# Side-chain choices for a minibinder against peptide deformylase

This site on *Exiguobacterium* peptide deformylase poses a problem of mixed chemistry. Acidic side chains, nonpolar patches and exposed loop backbone lie close together, and a binder must cover the nonpolar parts while compensating any polar group it takes away from water.

Target sequence: MLTMKDVIREGDDRLRLRSNEVPVPPTAEDLALLDEMETFLVNSQDPEISEKYELRGGVGIAAPQLGVNRRFFTVLLAEEEETFKLSIFNPRITSHSVEQTFLNGGEGCLSVDRVVKGNVPRHRRITLEGFDRDGNPIKLRLRGMRAIVCQHELDHLNGVLFYDRINPTNPLETYGEPI

The starting design is a helical minibinder of 69 residues: MAEHAELLRKSIEFNPFLKGIIEEVAKRYGIDLSRPEKFTPRQQKIVRLAVKQLVRFHPEVRKAYEAMQ

A model of the two together, with the target as the first chain:
């Protein structure tokens, strides 16, 4: 089972690599890691399991955060009326809004143990394309929080950490309406 | 127990990612954070564990928790 010991932290050069595209349909090895990543997010959001294994609550994780430079991530985002769950291979943003947004209060990351203040500019709406675990195409139009989380995870595949996008001379600059 | 429930409600304001996690835990275990006097023993345990994990990993929650002590 994955724990916080398996999560690569900032300062490790592996987080700065561009992750490689993977075969579609996915290999058995990539699917096995994806299953562990999905389980990790579920466990991290359960009060009993996360306390027992000292897991930090998370809503997304990308393979490079586990030291695996392959292009896939998973998201588990509980929302008021439904849960958004997405696991995607070879993700790409194929279109996006001109309108930007940002998460009020800033972003955090399982790979960053410190608080980093600042607004992270994101596209408010995106079209995200890729493949599911069976090799079937995914095409999703996402907005708001779902779009922010997926852009955050896609950045990991490109060796980008959230604070790379914060304006260093005006960290609290705003970008459209906050979320 | 009332202080723990208050901390969870305030934590939603500190971090929007925490809102989804806290609300899903409350829904899953039938917890009404506005009625801590109604918590069952199991619900009390869940709330204590949730607070422990937030304090462990979130400095802004930890600071608020320490101010309540």
């Amino acid at each position: 089972m994955l724990t916080m010991k398996d999560v690569i932290r900032e300062g490790d050069d592996r987080l700065r690599l561009r992750s490689n595209e993977v075969p579609v349909p996915p290999t058995a090895e990539d699917l096995a890691l994806l299953d562990e990543m999905e389980t990790f997010l579920v466990n991290s959001q359960d009060p009993e399991i996360s306390e027992k294994y000292e897991l930090r609550g998370g809503v997304g994780i990308a393979a490079p955060q586990l030291g695996v430079n392959r292009r896939f991530f998973t998201v588990l985002l509980a929302e008021e009326e439904e849960t958004f769950k997405l696991s995607i291979f070879n993700p790409r943003i194929t279109s996006h809004s001109v309108e930007q947004t940002f998460l009020n209060g800033g972003e955090g990351c399982l790979s960053v143990d410190r608080v980093v203040k600042g607004n992270v500019p994101r596209h408010r709406r995106i079209t995200l394309e890729g493949f599911d675990r069976d090799g079937n195409p995914i095409k999703l139009r996402l907005r708001g929080m779902r779009a922010i989380v997926c852009q955050h995870e896609l950045d990991h595949l490109n060796g980008v950490l959230f604070y790379d996008r914060i304006n260093p001379t005006n960290p609290l600059e705003t970008y459209g309406e906050p979320i | 127990m009332a202080e723990h429930a208050e901390l969870l409600r305030k934590s939603i304001e500190f971090n929007p990612f925490l809102k989804g996690i806290i609300e899903e835990v409350a829904k899953r275990y039938g917890i009404d954070l506005s009625r801590p006097e109604k918590f069952t023993p199991r619900q009390q345990k869940i709330v204590r564990l949730a607070v422990k994990q937030l304090v462990r990993f979130h400095p802004e929650v930890r600071k608020a928790y320490e101010a309540m002590q």

It meets the target mainly through its second and third helices. All structures and changes in binding here come from computation, not measurement. Each step makes a replacement in the incumbent, the best design so far, and is judged against it.

## 1. V25→E

V25→E, in the binder's second helix, is predicted to be very harmful. The valine rests against target P47, whereas the glutamate variant cannot be placed reliably on the target. A likely reason is that a carboxylate makes a poor partner for the nonpolar proline ring, especially beside the acidic target D46. The starting design remains the incumbent.

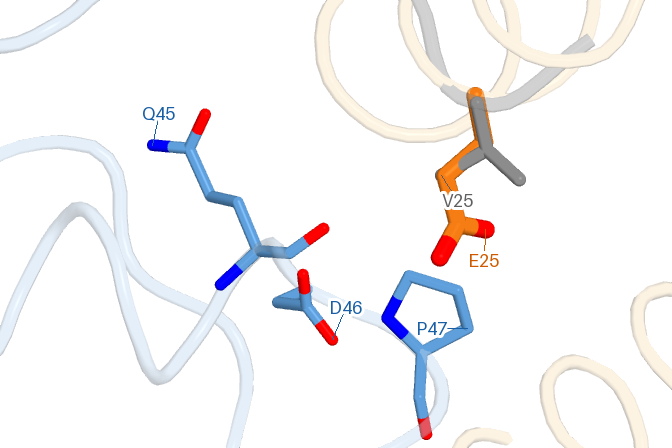
V25→E is shown with the old side chain in gray, the new one in orange, and target Q45, D46 and P47 in blue. In every panel, a dashed line is a polar contact in that particular model; the discussion ignores those that don't recur across predictions.

## 2. F17→W

With F17→W, also in the second helix, predicted affinity rises. The phenylalanine lies against target V59, L103 and M145. Tryptophan keeps those partners, reaches target E107, G108, V149 and H152, and forms a hydrogen bond to the G108 backbone. The larger indole probably fills this pocket more completely, and its NH supplies a donor that phenylalanine lacks. Elsewhere, binder K27 gains a hydrogen bond to the backbone of target E79. This variant becomes the incumbent.

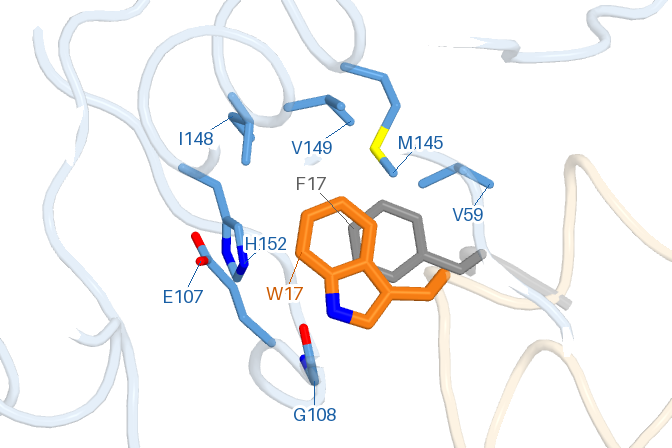
F17→W is shown among target V59, E107, G108, M145, I148, V149 and H152.

## 3. F57→L

F57→L, in the third helix, is predicted to destabilize the complex greatly. The phenylalanine lies along a target loop at E54, L55 and R56, and with leucine no dependable bound arrangement emerges. Since leucine is also nonpolar, the loop seems to need the breadth or flatness of the ring as well. Binder F57 stays.

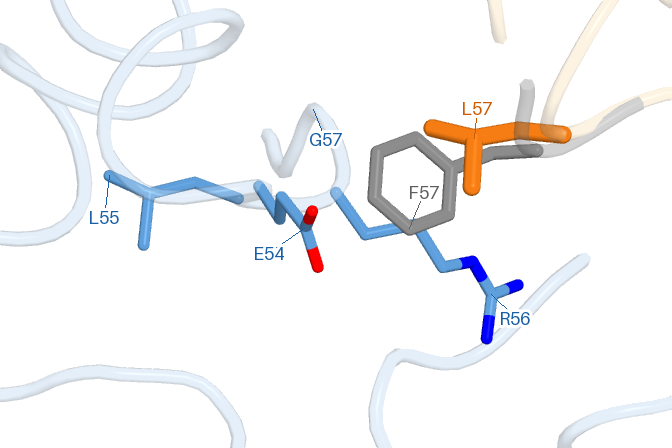
F57→L appears beside target E54, L55, R56 and G57.

## 4. W17→H

The W17→H variant is predicted to bind far worse. Tryptophan spans the target pocket from L103 to H152 and bonds to the G108 backbone, while the histidine variant's position is too uncertain to assign contacts. Histidine can also offer a ring NH, but it is smaller and more polar, which suggests that a donor is insufficient without the indole's nonpolar bulk. The incumbent keeps W17.

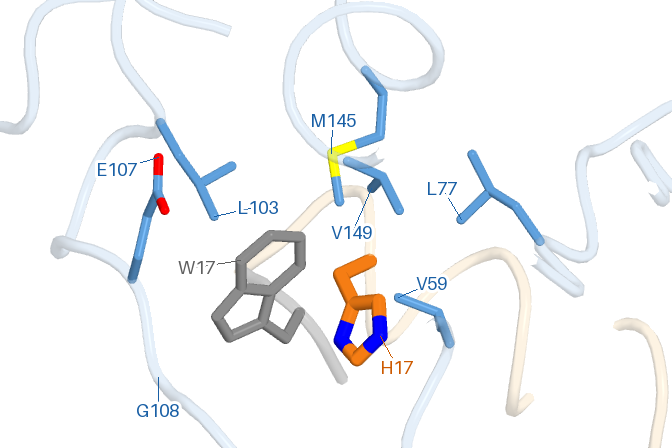
W17→H is drawn with target V59, L77, L103, E107, G108, M145 and V149.

## 5. Q53→H

Predicted affinity falls sharply with Q53→H in the third helix. The glutamine touches target S50 and hydrogen-bonds to the backbone of target L55. Histidine yields no trustworthy model of the complex. Its rigid ring may be unable to put a polar atom where the flexible glutamine puts its amide, and the replacement is dropped.

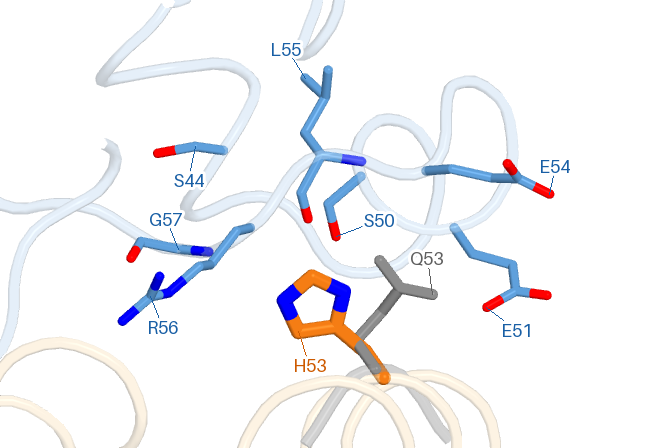
Q53→H is shown near target S44, S50, E51, E54, L55, R56 and G57.

## 6. W17→M

W17→M is predicted to be strongly harmful. Methionine still meets target V59, L103 and M145, but gives up E107, G108, V149 and H152, along with the backbone hydrogen bond. Binder K27 also loses its bond to target E79, while binder R56 gains a salt bridge to target E54. A slim, flexible chain apparently fills too little of the pocket, and tryptophan is retained.

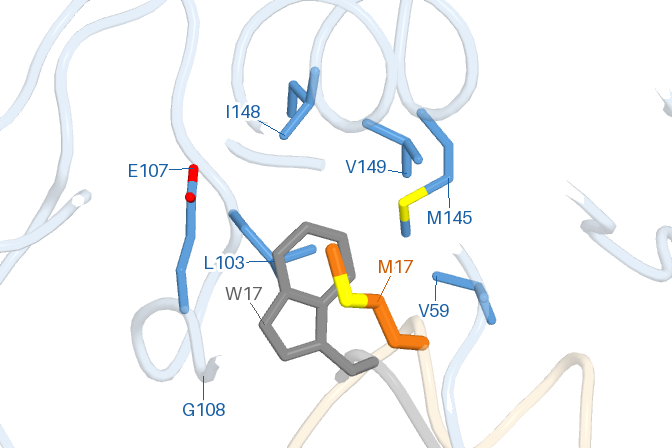
W17→M appears among target V59, L103, E107, G108, M145, I148 and V149.

## 7. F57→D

With F57→D, the design is predicted to bind much worse. Aspartate still touches target R56 and bonds to the backbone of target G57, but no longer covers E54 and L55. Binder W17 also loses target E107 and G108, including its hydrogen bond, despite new contacts from binder P16, K19 and R56. Exchanging the ring for a small charged group may shift the binder enough to disturb the pocket. The incumbent stands.

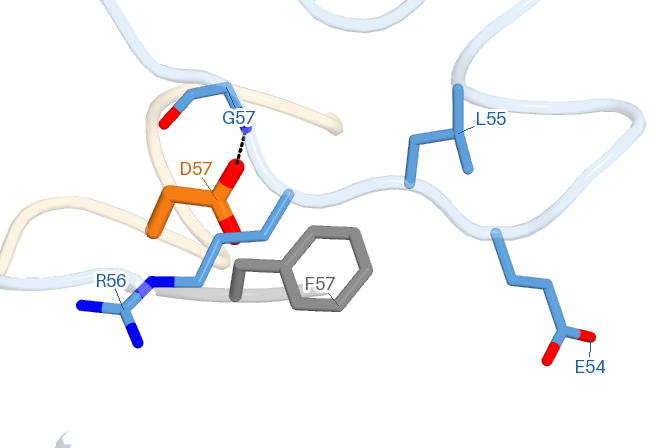
F57→D is drawn alongside target E54, L55, R56 and G57.

## 8. Y29→F

Y29→F, in the second helix, is predicted to be harmless, with no clear gain. Removing the hydroxyl removes a hydrogen bond to target D46, and the remaining ring settles against target P47. Either the bond is worth little or the new nonpolar contact offsets its loss. The incumbent keeps Y29.

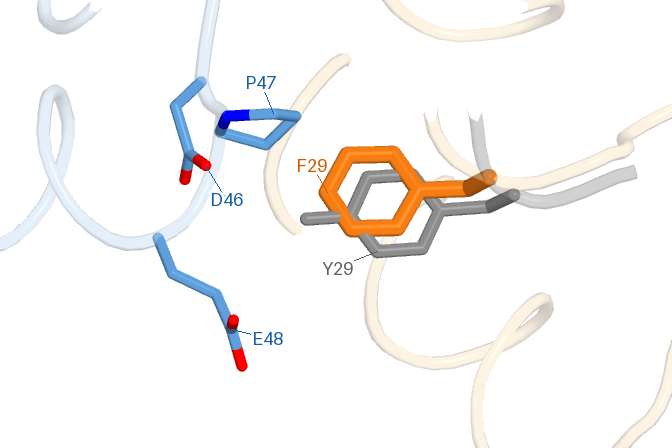
Y29→F is shown with target D46, P47 and E48.

## 9. W17→D

W17→D is predicted to destabilize the complex severely. In place of the indole's broad contact with the pocket, there is no credible binding geometry at all. Aspartate would probably leave space unfilled and bury a charge among target V59, L103 and M145, close to the acidic E107. The replacement is not carried forward.

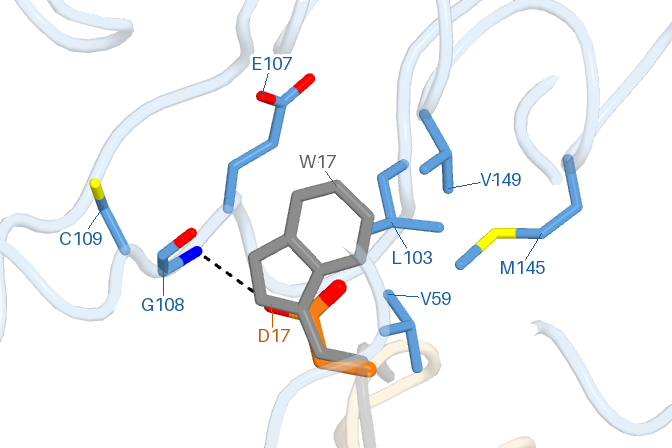
W17→D appears with target V59, L103, E107, G108, C109, M145 and V149.

## 10. L49→H

Predicted affinity falls steeply with L49→H in the third helix. Leucine sits against a target helix at P47, E48 and E51, while the histidine variant's placement is unresolved. Although the glutamates end in charges, their carbon stems and the proline ring plausibly form a nonpolar ledge that suits leucine better than a polar ring. Binder L49 stays.

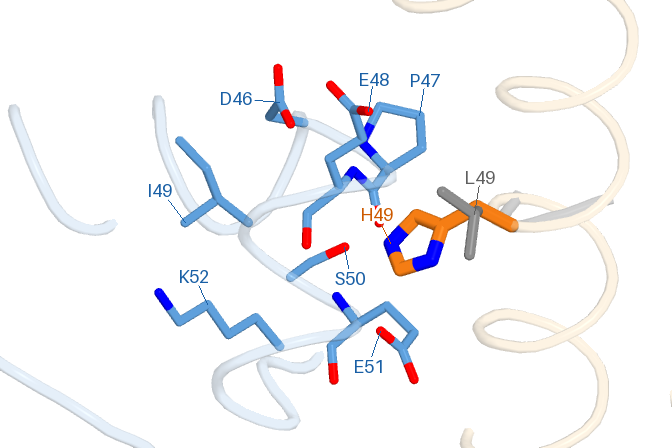
L49→H is shown with the variant laid onto the earlier design's pose, beside target residues D46 through K52.

## 11. Q53→L

The Q53→L variant is predicted to bind worse. Leucine keeps contact with target S50 and adds P47, but its side chain cannot hydrogen-bond to the L55 backbone. Binder R56 gains a salt bridge with target E54. The setback is smaller than with histidine, and together they suggest that a flexible chain is easier to accommodate here, with the amide adding a useful bond. Glutamine is retained.

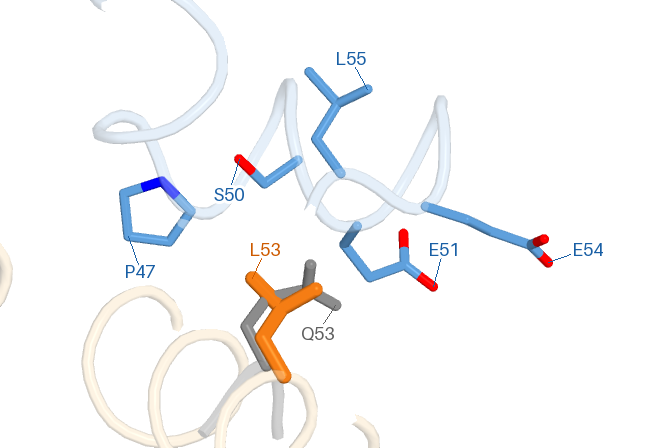
Q53→L is drawn near target P47, S50, E51, E54 and L55.

## 12. A26→E

A26→E, in the second helix, is predicted to be helpful. Neither alanine nor glutamate makes a lasting contact with the target. The changes appear elsewhere: binder P16 meets target N104, binder E23 meets target A78, and binder R28 hydrogen-bonds to the backbone of target V42. The glutamate may alter how the helix sits, but the contacts do not establish a cause. The new incumbent carries F17→W + A26→E.

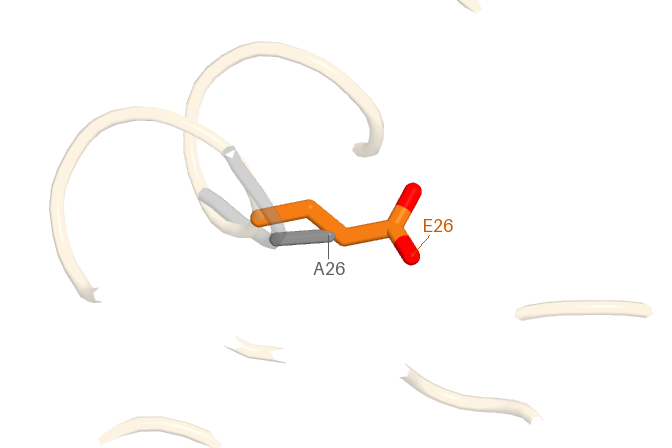
A26→E is shown with no target residue near enough to draw.

## 13. F14→H

With F14→H, in the first helix, predicted affinity falls. Both side chains only graze target G105, yet binder W17 loses contact with target V149 and binder E23 with target A78. The phenylalanine may help support the neighboring second helix in a way that the more polar histidine does not. The incumbent keeps F14.

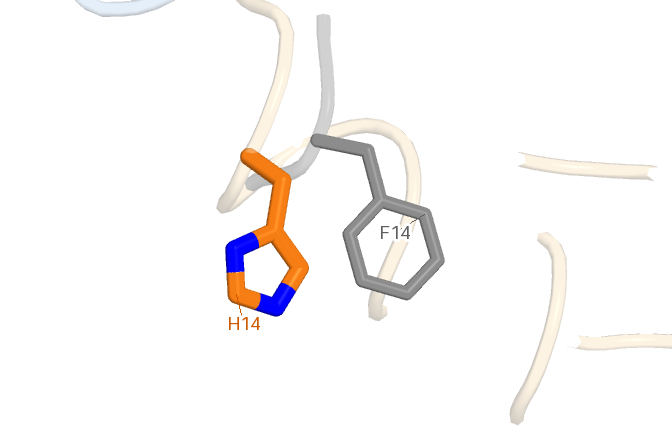
F14→H appears without target residues, as none lies within drawing range.

## 14. F57→N

F57→N is predicted to be highly harmful. The ring that covers target E54, L55 and R56 gives way to a short amide, and the binder finds no well-defined position. Because asparagine is neutral, charge alone is unlikely to explain the earlier result with aspartate, and loss of the ring is the common factor. The incumbent is unchanged.

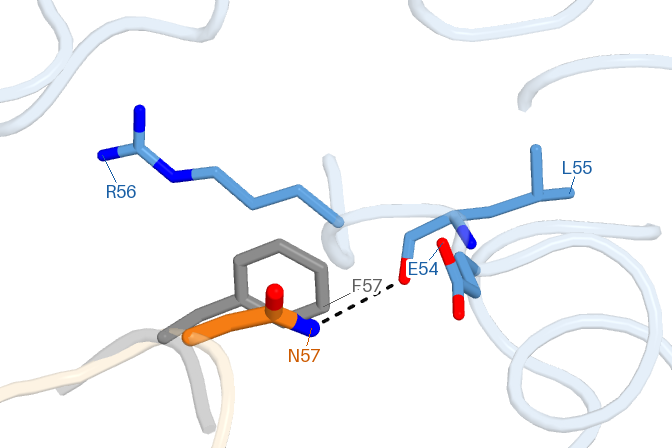
F57→N is shown beside target E54, L55 and R56.

## 15. F57→T

The F57→T variant is predicted to bind far worse. Its modelled complex is too uncertain to say what replaces the contacts with target E54, L55 and R56. Threonine is short and branches near the backbone, so it probably cannot reach across this loop. As with leucine, aspartate and asparagine, the result points to a need for a broad aromatic face, and F57 remains in the binder.

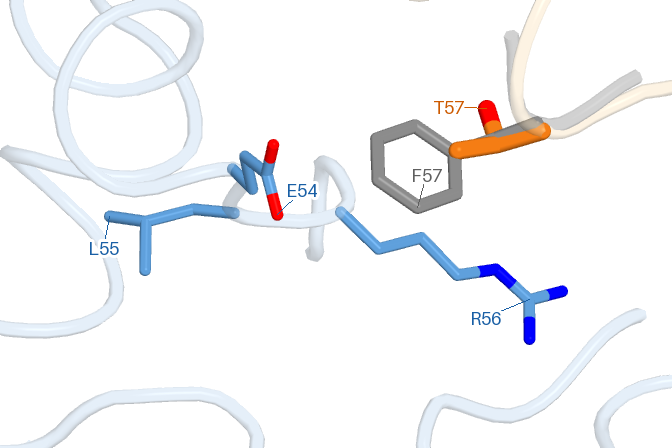
F57→T is drawn with target E54, L55 and R56.

## 16. E24→F

E24→F, in the second helix, is predicted to stabilize the complex. The glutamate leans on target Q45, and phenylalanine extends that contact to target D46 and L76. The likely benefit combines nonpolar burial against L76 with removal of a negative charge near D46. It comes even though binder P16 loses target N104 and binder I21 loses target G58 and V59. The incumbent now carries F17→W + E24→F + A26→E.

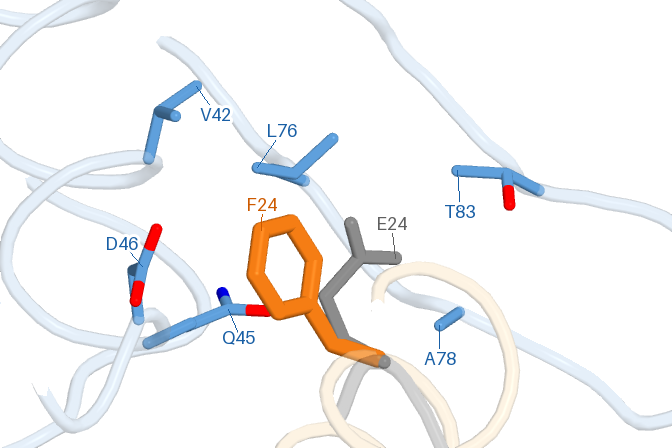
E24→F appears among target V42, Q45, D46, L76, A78 and T83.

## 17. R28→Y

R28→Y, in the second helix, leaves predicted affinity about level. Arginine lies against target D46 and forms a salt bridge with it, whereas tyrosine only brushes that residue. Binder I46 gains contact with target P47. The salt bridge may add little once the cost of shedding water is paid, or the new contact may compensate. The incumbent keeps R28.

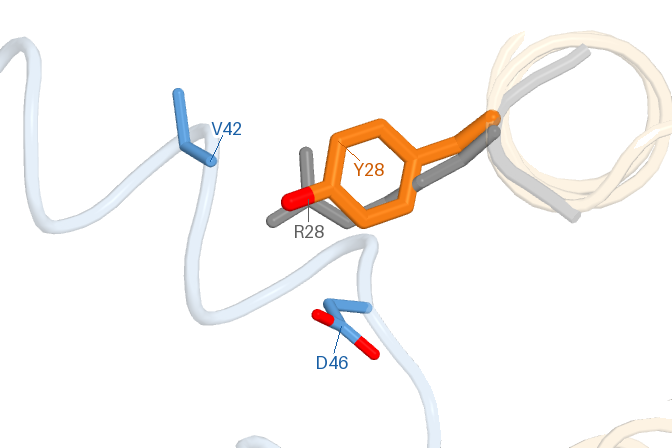
R28→Y is shown near target V42 and D46.

## 18. K45→T

K45→T, in the third helix, is predicted to be harmless but brings no clear benefit. Lysine pairs with the charge of target E48, while threonine has no persistent partner on the target. Binder W17 regains contact with target V59. This salt bridge also appears dispensable on its own, though the incumbent retains K45.

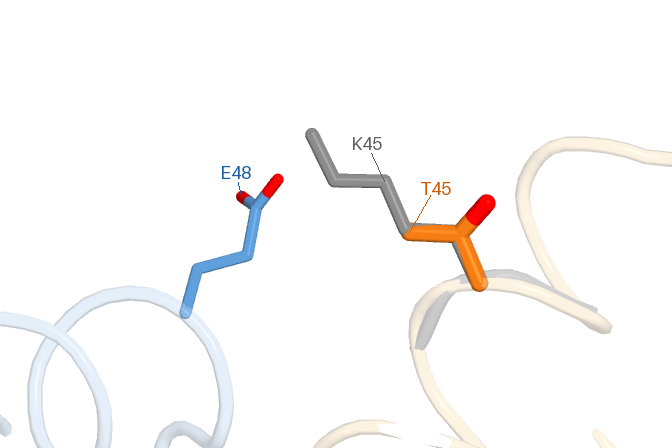
K45→T is drawn beside target E48.

## The resulting design

The best design overall carries F17→W + E24→F + A26→E and is predicted to bind far better than the start, with a confidently modelled interface.

Its sequence: MAEHAELLRKSIEFNPWLKGIIEFVEKRYGIDLSRPEKFTPRQQKIVRLAVKQLVRFHPEVRKAYEAMQ

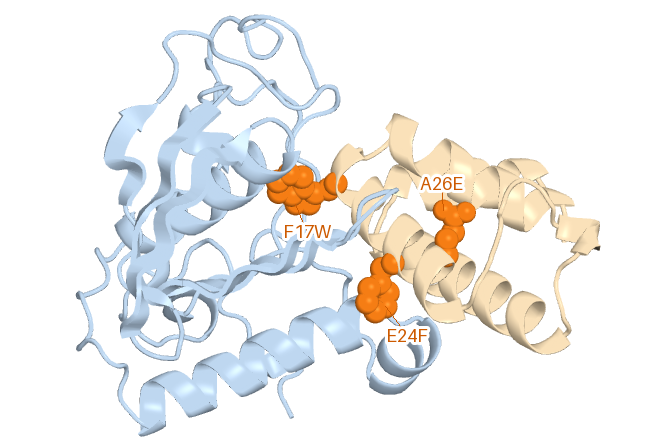
The whole final complex shows the target in pale blue and the binder in pale orange, with the side chains that differ from the start as orange spheres.

## What this target wants from a binder

The predictions favor aromatic side chains at three binder positions. Position 17 does best with tryptophan, which fills the pocket around target L103, M145, V149 and H152 and bonds to the G108 backbone. Position 57 favors phenylalanine along the target loop from E54 to R56. At position 24, phenylalanine against target Q45, D46 and L76 is preferred to glutamate.

Around these rings, the predictions favor nonpolar binder V25 and L49 against target P47, and the amide of binder Q53 at the backbone of target L55. Binder F14 and E26 are preferred to the alternatives tried despite little or no direct contact, so their roles remain uncertain. The polar contacts of binder R28, Y29 and K45 can each be given up at little predicted cost, although losing them together is untested.

The choices to avoid are smaller side chains at binder positions 17 and 57, a negative charge at 17, 24, 25 or 57, histidine at 14, 49 or 53, and leucine at 53. Acidic as the site is, its predicted affinity appears to depend more on well-fitted nonpolar surfaces and backbone hydrogen bonds than on the salt bridges tested.